The target was a class I SAM-dependent methyltransferase from Pseudomonadota, and the sequence shown may be only one domain of it.

Target sequence: MGFSPDWLALRDPADRAARDRALLQRAATAAGPAPLVVDLGCGTGATWRALAPLLPEGTRWRLVDNDPALLEIAKANVGATADCVVADLAGIDALPLQGATLITASALLDLMPEAWLSAFAARVQAPFYAALSYDGRMEWAPPDDRDGAVTAAFNRHQRGDKGLGPALGPDAADRAEAHFTARGFAVHRADSPWRIGPDMAALQRELTHGIAMAAGETGLPDAERWGRDRDDAADRTSCIVGHVDFLALPPPRPEETPDVRH

Starting binder, 82 residues: SERRRYYIWRFENIYGFFRQSPRLREIFIAMVRAFRKLGGDADFVEKLEEFFDIAEDFIDAGGTDIEELADQLQDILDEILS

In silico complex, binder last:
């Protein structure tokens, strides 16, 4: 199944409404007076849209994604201050983090395995802002008795092996906090739930279709019928999808004293 | 500008469809690059509108002949790059 309309475009209004504004401002402030923002998994530039109004004029962007078509769109959005890098995010050693005054990732951490997160945290030496990490909570109004079982099945699926070992799924923010805290970072979090009303039925249909497919792959017998019923009701249903925004601030760097031999 | 953002938004809306085929993906990349360089040129904008009309109509109709779509869109791109 293709994306029509594209999933990234469908989710953008919900993402923008959900981002915690206080934490977004703190991330922008942490970037400093002459920022270089490295955006991992940049997509069409959603993080740029959210942060750029809060950053100094002339802020430089390093946009990283494995899809060159997305990078072309992101470059069109950001303009002359963007440097685009095609990179596979699984390759930690090759991530172009040098010079970053802020590293960002939106809607990324829940897709990555624990080993990736551990290695990534070891490499980060700048403030790190990660928005919109799925937290495992979903609510529909009106509710359906099957919602709990579908959510549990979806959450099991989200922890499954996506080719790099088990993904963090709904555990992403908690595990990120553990890894960054262990390395001396000060960690701040905020809830950033999607609030999807009946006026966003296209987004809700794509979401419930994806949830139903994933739940069905775990063997849940009711998943397909739940999906059809949710699809039929999307224009009269509201949905809350839990997300967490995350900011890790590095410890002060110890002053390095030169070895004085002469 | 509002008009520049409108065309970028139209690219964003069709991206998911275009990534499914290597040929369509290459056409998409080339068209976005042309837009970045030529977006203010009236002759280009006319070709861009034709590109979107064909692509959006095909997608809306649930079209399946990917190679015919790619041929039509490549013709537009060839005219732009000639």
């Amino acid at each position: 199944m293709g994306f029509s309309p594209d999933w990234l475009a469908l989710r953008d209004p919900a993402d923008r409404a959900a981002r915690d504004r206080a934490l977004l401002q703190r991330a922008a402030t942490a970037a400093g007076p002459a920022p270089l923002v490295v955006d991992l998994g940049c997509g069409t530039g959603a993080t740029w849209r959210a942060l750029a109004p809060l950053l100094p004029e002339g802020t430089r962007w390093r946009l990283v994604d494995n899809d060159p078509a997305l990078l072309e769109i992101a470059k069109a959005n950001v303009g002359a201050t963007a440097d685009c890098v095609v990179a596979d995010l699984a390759g930690i050693d090759a991530l172009p983090l040098q010079g970053a005054t802020l590293i960002t990732a939106s809607a990324l951490l829940d897709l990555m395995p624990e080993a990736w997160l551990s290695a990534f945290a070891a490499r980060v030496q700048a403030p790190f802002y990660a928005a919109l990490s799925y937290d495992g909570r979903m609510e529909w109004a009106p509710p359906d008795d099957r919602d709990g079982a579908v959510t549990a099945a979806f959450n099991r699926h989200q922890r499954g092996d996506k080719g790099l070992g088990p993904a963090l799924g709904p555990d992403a923010a908690d595990r990120a906090e553990a890894h960054f805290t262990a390395r001396g970072f000060a960690v701040h979090r905020a809830d950033s739930p999607w609030r999807i009303g009946p006026d966003m039925a296209a987004l809700q249909r794509e979401l419930t279709h994806g949830i139903a497919m994933a739940a069905g792959e775990t063997g849940l017998p009711d998943a397909e019928r739940w999906g059809r019923d949710r699809d039929d009701a999307a224009d009269r249903t509201s949905c809350i999808v839990g997300h967490v925004d995350f900011l890790a601030l590095p410890p002060p760097r110890p002053e390095e004293t030169p070895d004085v031999r002469h | 500008s509002e008009r520049r953002r409108y065309y970028i938004w139209r690219f964003e809306n069709i991206y998911g469809f275009f990534r499914q085929s290597p040929r369509l993906r290459e056409i998409f990349i080339a068209m976005v690059r042309a837009f970045r360089k030529l977006g203010g040129d009236a002759d280009f904008v006319e070709k861009l509108e034709e590109f979107f009309d064909i692509a959006e109509d095909f997608i809306d109709a649930g079209g399946t002949d990917i190679e015919e779509l790619a041929d039509q869109l490549q013709d537009i791109l060839d005219e732009i790059l000639s």

Every structure and every binding outcome below was computed rather than measured, and would need experiments to confirm it.

### I8G and E12R

Swapped into the starting design, the I8G and E12R changes were predicted to impair binding to the target severely. Both positions lie on the binder's first helix. Ile8 had rested against the target's Ala76 and Asn77. Glu12 had touched Thr44 and Ile73, formed a salt bridge with the target's Arg49 and hydrogen-bonded to Asn77. With both mutations in place, the model could no longer settle on a reliable way for the two proteins to dock. A likely factor is charge, since Arg12 would have faced the target's Arg49, but the glycine may have done as much harm. The starting design stayed the running best.

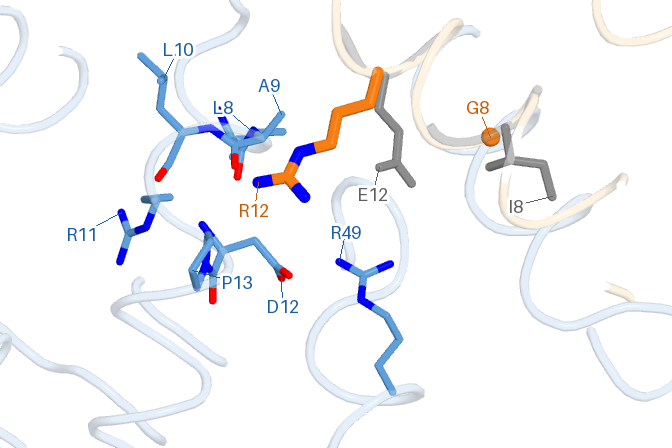
The variant with I8G and E12R laid onto the earlier design's pose, with old side chains in gray, new ones in orange and the target's Leu8, Ala9, Leu10, Arg11, Asp12, Pro13 and Arg49 in blue. These views use one predicted model apiece and draw its polar contacts as dashes; the text goes by what most predictions agree on, which may be fewer bonds.

### Y6E and R36N

Once Y6E and R36N were introduced, the binder became, by prediction, a tighter binder. Residue 6, on helix 1, had no lasting contact with the target before or after. Residue 36, on helix 2, did. Arg36 had paired with the target's Glu72, but it also sat close to Lys75, which carries the same positive charge. Asn36 hydrogen-bonded to Glu72, both to its side chain and to its backbone, and still touched Ala76. Nearby, the binder's Phe35 came to rest on Ala76, while Glu12 lost its salt bridge with Arg49 and Gly16 lost a backbone hydrogen bond to Asp6. Relief from the repulsion near Lys75 may have helped, though the two mutations were never tested apart. Both were carried forward.

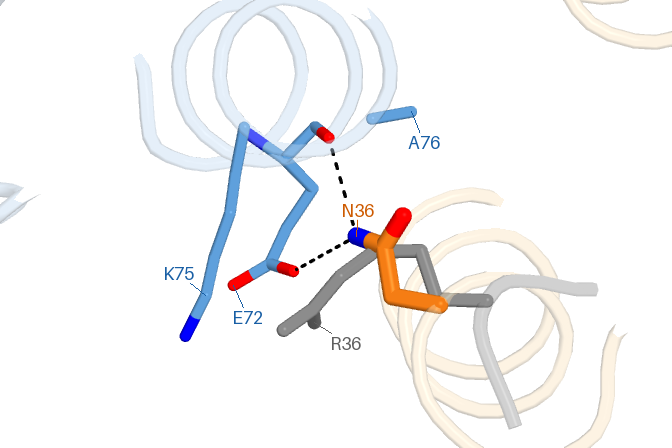
Close-up of R36N with the target's Glu72, Lys75 and Ala76.

### E12D and Y15R

The E12D and Y15R variant's affinity probably sank far below the running best. Both residues are on helix 1. Glu12 had touched Thr44 and Ile73 and hydrogen-bonded to Asn77; Asp12 kept only a faint touch on the first two. Tyr15 had hydrogen-bonded to the target's Asp67 and lain against Asp67, Ala69, Leu70 and Ile73, while Arg15 kept only Leu70. Aspartate has the same charge as glutamate but a shorter side chain, so reach was probably part of the problem. How the loss divided between the two mutations was left open, and neither was kept.

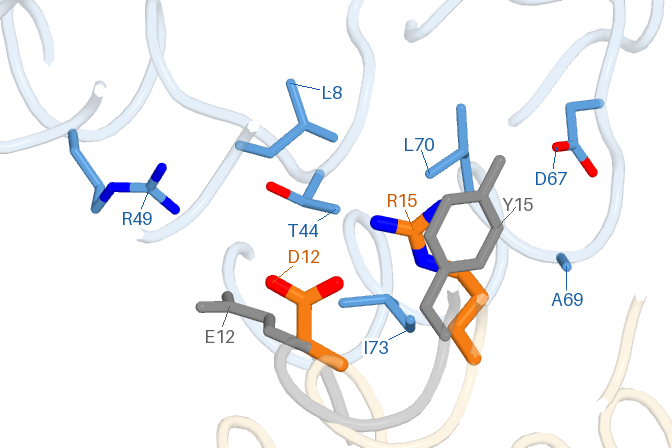
Close-up of Y15R and E12D with the target's Leu8, Thr44, Arg49, Asp67, Ala69, Leu70 and Ile73.

### R25A and V32A

Predicted affinity after R25A and V32A stood far below that of the running best. Both positions face the target from helix 2. Arg25 had formed a salt bridge with Asp67, and Val32 had nestled against Glu72 and Ile73. Alanine has no charge and very little bulk, so it could replace neither contact, which probably explains why the model lost its hold on how the proteins dock. The design doesn't say which position mattered more. The running best was unchanged.

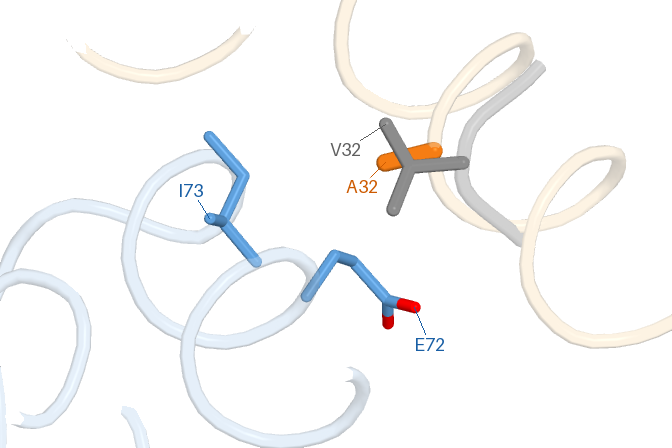
Close-up of V32A with the target's Glu72 and Ile73.

### Y7N and A30P

Swapped into the running best, the Y7N and A30P changes were predicted to boost binding to the target. Neither residue 7 on helix 1 nor residue 30 on helix 2 made a lasting contact with the target, before or after. The differences appeared at their neighbors: the binder's Phe11 now rested on Ile73, and Asn36 added a hydrogen bond to the backbone of Ala76. The contacts don't show how the mutations led to this, and the proline is a surprise, because proline usually fits poorly inside a helix. Both mutations were carried forward together, with the credit undivided.

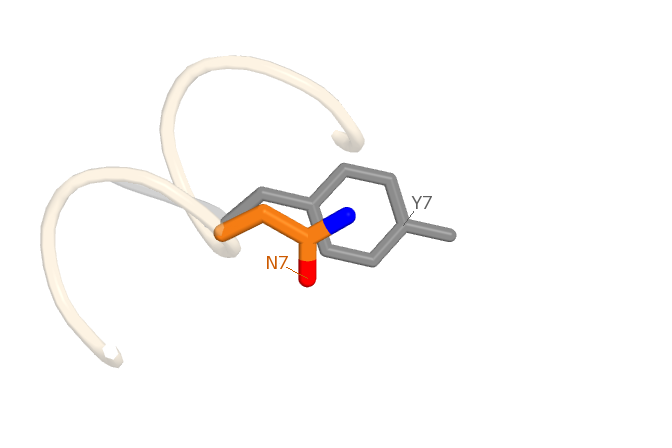
Close-up of Y7N, with no target residue close enough to be drawn.

### R33H

Once R33H was introduced, the binder became, by prediction, a much weaker binder. Arg33, on helix 2, had lain along the target's Glu72 and formed a salt bridge with it. His33 still touched Glu72 and hydrogen-bonded to it, but the salt bridge was gone. Histidine is mostly uncharged at neutral pH, so the likely cost was a full positive charge opposite an acidic residue. This was a single mutation, so the predicted loss belongs to it alone. Arg33 stayed.

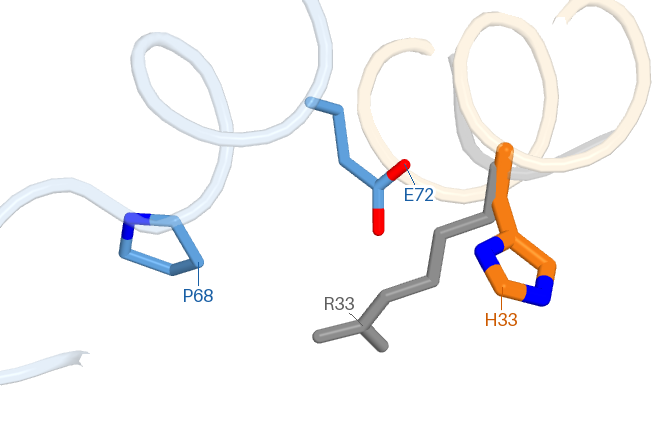
Close-up of R33H with the target's Pro68 and Glu72.

### N36H

The N36H variant's affinity probably sank far below the running best. His36 kept the hydrogen bonds to the side chain and backbone of Glu72, and it touched more of the target than Asn36 had, reaching Glu72 and Lys75 as well as Ala76. It lost the hydrogen bond to the backbone of Ala76, however, and the binder's Val32 came away from Ile73. Histidine is bulkier than asparagine, and the extra size may have disturbed a close fit. More contact at one residue was no gain here. Asn36 was retained.

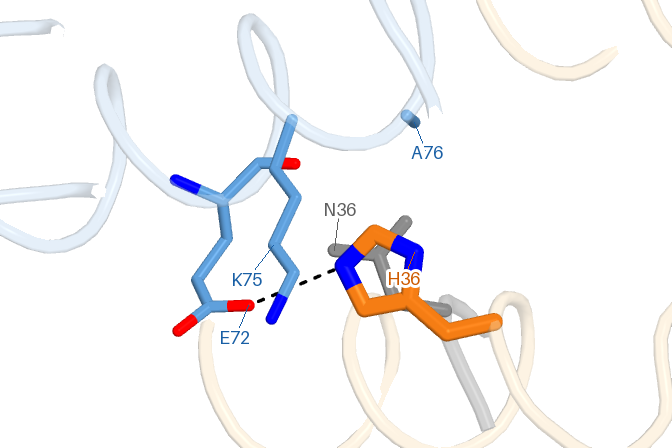
Close-up of N36H with the target's Glu72, Lys75 and Ala76.

### F11Q and V32T

Affinity after F11Q and V32T was predicted to stand far below that of the running best. Phe11 on helix 1 had rested on the target's Ile73, and Val32 on helix 2 had touched both Ile73 and Glu72. The two therefore met at the same greasy residue from different helices. With Gln11 and Thr32, the model gave no dependable docked arrangement. Polar side chains are a poor match for isoleucine, which probably accounts for the loss, although the pair can't be split. Neither mutation was kept.

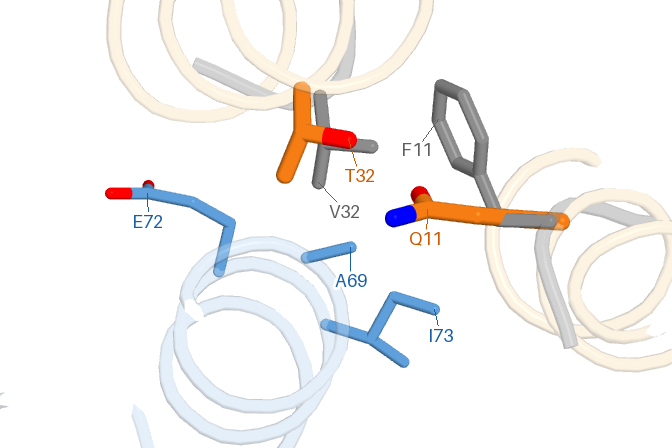
The variant with V32T and F11Q laid onto the earlier design's pose, with the target's Ala69, Glu72 and Ile73.

### R4M and F17Y

Swapped into the running best, the R4M and F17Y changes were predicted to impair binding to the target. Arg4, near the start of helix 1, had hydrogen-bonded to the backbone of Ala76, and Met4 made no lasting contact at all. Phe17, further along the same helix, had only grazed the target's Pro5, whereas Tyr17 settled against Phe3. Elsewhere, Phe11 lost Ile73 and Asn36 lost its bond to the backbone of Ala76. Methionine's side chain can't form a hydrogen bond like arginine's, which is a plausible cause, but F17Y could have contributed. The running best stood.

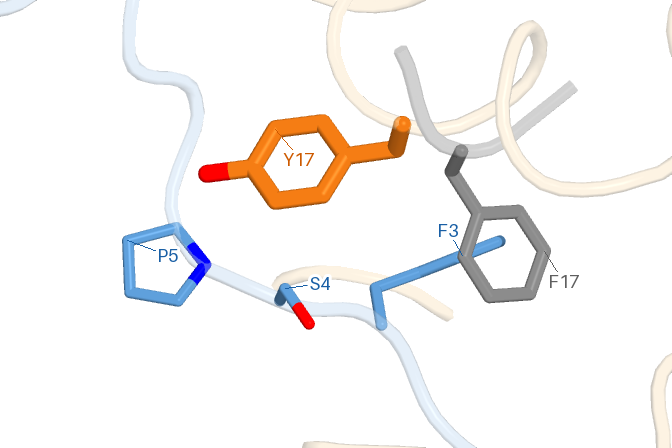
Close-up of F17Y with the target's Phe3, Ser4 and Pro5.

### E12Q

Once E12Q was introduced, the binder became, by prediction, a weaker binder. Glutamine is nearly the same size and shape as glutamate but has no charge, which makes this a clean test. Gln12 still touched Thr44 and Ile73 and still hydrogen-bonded to Asn77. Only the salt bridge with the target's Arg49 disappeared. The negative charge at position 12 was therefore probably worth something in its own right. Glu12 stayed in place.

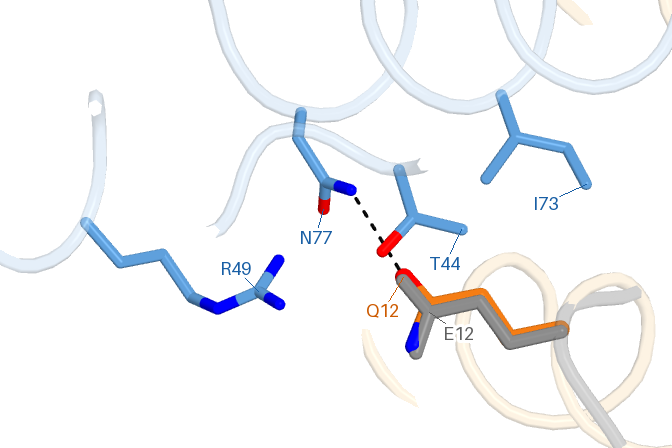
Close-up of E12Q with the target's Thr44, Arg49, Ile73 and Asn77.

### V32I and N36L

The V32I and N36L variant's affinity probably sank below the running best. Ile32 touched the same two target residues as Val32 had, Glu72 and Ile73. Leu36 kept its place against Ala76 but lost every hydrogen bond that Asn36 had made to Glu72 and to the backbone of Ala76. Around them, Ile8, Phe11 and Phe35 each lost a contact, while Tyr15 gained one with Ile73. Leucine can't hydrogen-bond through its side chain, so N36L is the likelier culprit, though the two mutations weren't separated. Neither was adopted.

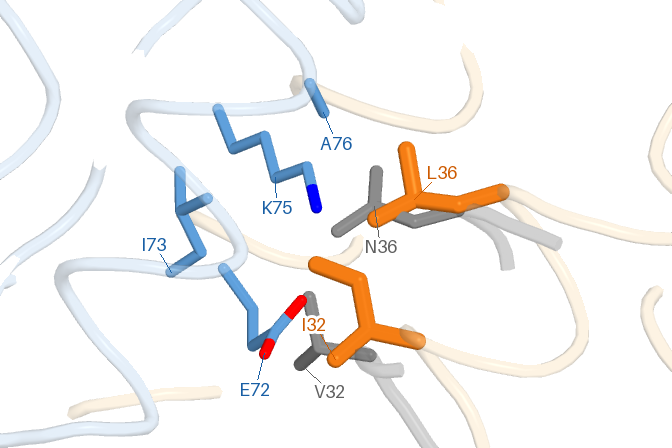
Close-up of N36L and V32I with the target's Glu72, Ile73, Lys75 and Ala76.

### F35W

Predicted affinity after F35W stood far below that of the running best. Phe35, on helix 2, had a single contact, with the target's Ala76. Tryptophan is also aromatic and greasy, but it is larger, and with it the model found no trustworthy docked arrangement. The extra bulk was probably too much for the space available, although one small contact hardly explains so large an effect. Phe35 was kept.

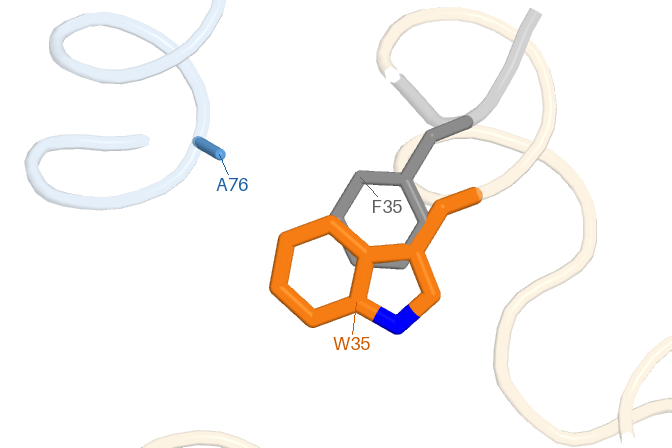
Close-up of F35W with the target's Ala76.

### Y15N and R33V

Swapped into the running best, the Y15N and R33V changes were predicted to impair binding to the target. Tyr15 had lain against Leu8, Asp67, Ala69 and Leu70 and hydrogen-bonded to Asp67; Asn15 touched only Ile73. Val33 still rested on Glu72 but had no charge with which to form Arg33's salt bridge. Asn36 also lost its bond to the backbone of Ala76. The missing positive charge at position 33 probably hurt, as the R33H result suggests, but the share due to Y15N is unknown. Both original residues stayed.

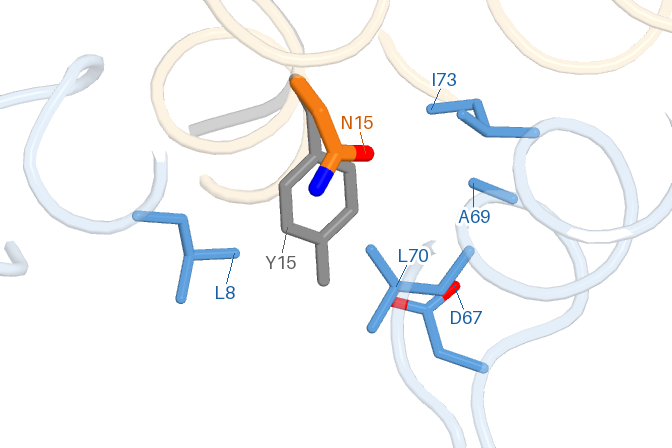
Close-up of Y15N with the target's Leu8, Asp67, Ala69, Leu70 and Ile73.

### R25Y

Once R25Y was introduced, the binder became, by prediction, a tighter binder. Arg25 had held the target's Asp67 through a salt bridge. Tyr25 gave that up, hydrogen-bonded to Asp67 instead, and lay against both Asp67 and Ala69. Tyrosine combines a polar hydroxyl with a broad aromatic ring, so it could probably serve the acidic residue and its greasy neighbor together. As the only mutation in this design, it takes the predicted gain alone. Tyr25 was carried forward.

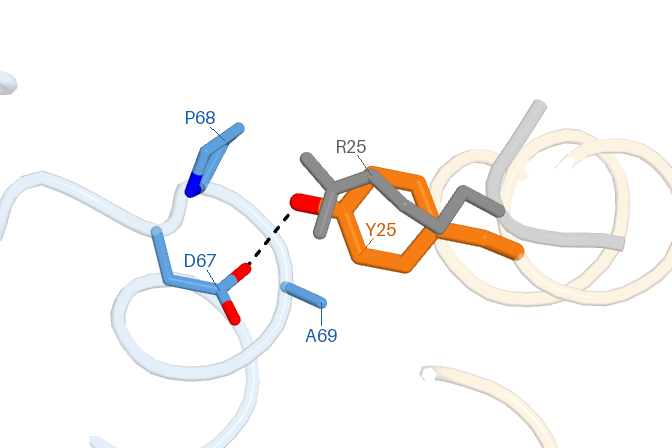
Close-up of R25Y with the target's Asp67, Pro68 and Ala69.

### N13Q and Y15R

The N13Q and Y15R variant's affinity probably stayed level with the running best. Residue 13 only brushed the target's Asp6 and Ala9, whether it was asparagine or glutamine. Arg15 gave up Tyr15's contacts with Leu8 and Ala69 but formed salt bridges with Asp6 and Asp67. Gly16 regained a backbone hydrogen bond to Asp6, and the binder's Arg19 lost its salt bridge with Asp67. New charge pairing probably made up for the lost aromatic contact. With no clear gain, the running best was left as it was.

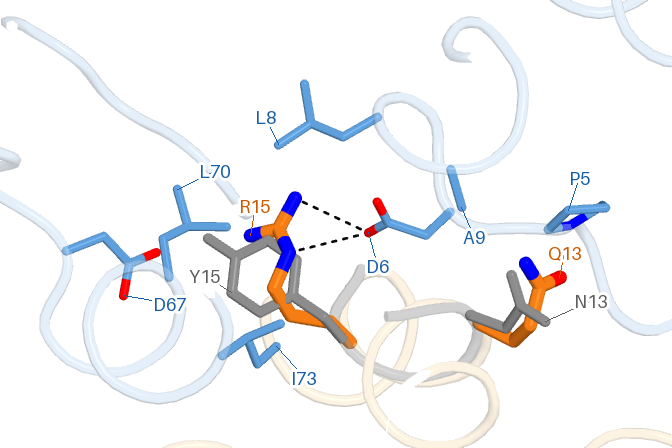
Close-up of Y15R and N13Q with the target's Pro5, Asp6, Leu8, Ala9, Asp67, Leu70 and Ile73.

### Y25W

Affinity after Y25W was predicted to stand far below that of the running best. Trp25 still lay against Asp67 and Ala69, just as Tyr25 had, but the hydrogen bond to Asp67 was missing. Tryptophan is also the larger residue. The lost polar contact is the likeliest reason, since the greasy contacts were unchanged. Tyr25 remained.

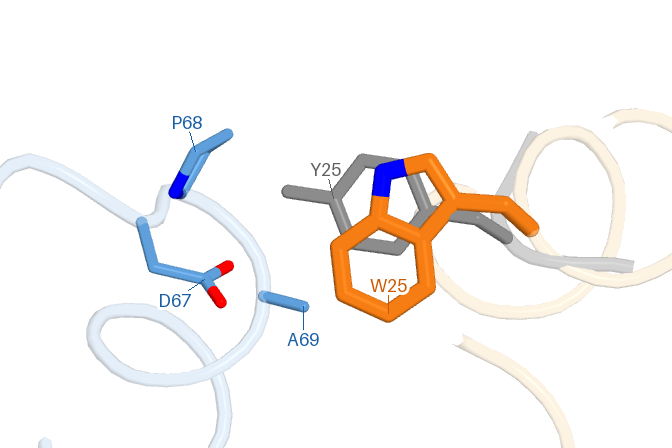
Close-up of Y25W with the target's Asp67, Pro68 and Ala69.

### G16V and F28D

Swapped into the running best, the G16V and F28D changes were predicted to impair binding to the target severely. Gly16, on helix 1, had only skimmed the target's Pro5. Phe28, on helix 2, had sat against Ala69 and Ile73. With both mutations, the model lost any reliable docked arrangement. A charged aspartate is badly suited to a greasy patch, so F28D probably did much of the damage, though the bulkier Val16 can't be ruled out. Neither mutation was kept.

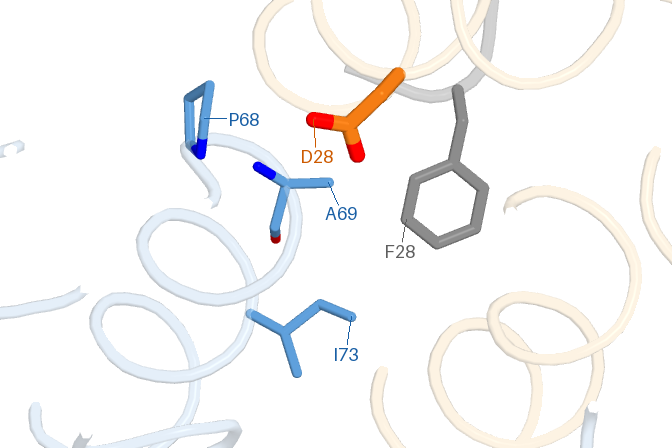
The variant with F28D laid onto the earlier design's pose, with the target's Pro68, Ala69 and Ile73.

### The best design and what this target wants

The overall best was the design that R25Y produced. It carried Y6E, Y7N, R25Y, A30P and R36N, and was predicted to bind far better than the starting design.

Final binder: SERRRENIWRFENIYGFFRQSPRLYEIFIPMVRAFNKLGGDADFVEKLEEFFDIAEDFIDAGGTDIEELADQLQDILDEILS

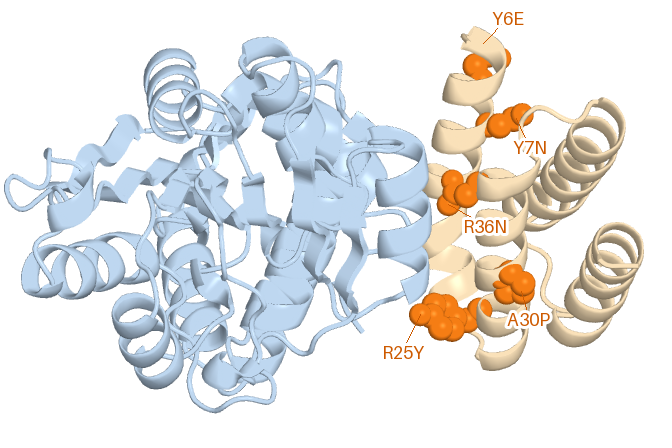
The whole final complex, with the target in pale blue, the binder in pale orange and the side chains that differ from the start as orange spheres.

The predictions favor a binder that lays two helices over a mixed surface, where the target's acidic Asp67 and Glu72 sit among greasy Ala69, Ile73 and Ala76.

On helix 2, position 25 favored tyrosine, which could both hydrogen-bond to Asp67 and cover Ala69; arginine was second best and tryptophan much worse. Position 33 favored arginine opposite Glu72, and losing its charge is best avoided. Position 36 favored a small polar side chain: asparagine was predicted to outdo histidine clearly, and probably leucine and arginine too, though those two were tested only alongside other mutations. Position 35 favored phenylalanine over the larger tryptophan. Positions 28 and 32 seem to want greasy side chains, valine being enough at 32, but every test there was a paired one.

On helix 1, position 12 favored glutamate, with both its charge and its length, even though its salt bridge with Arg49 came and went between models. Position 15 seems to accept tyrosine or, in the final background, arginine. Greasy residues at 8 and 11 and arginine at 4 look useful, again from paired tests only. Arg19 and Ile29 also touch the target but were never varied.

The things to avoid are polar or charged side chains facing Ile73 and Ala69, positive charge crowding Lys75, and extra bulk where the fit is already close. The gain that came with Y7N and A30P is a reminder that residues away from the interface can matter for reasons the contacts don't reveal.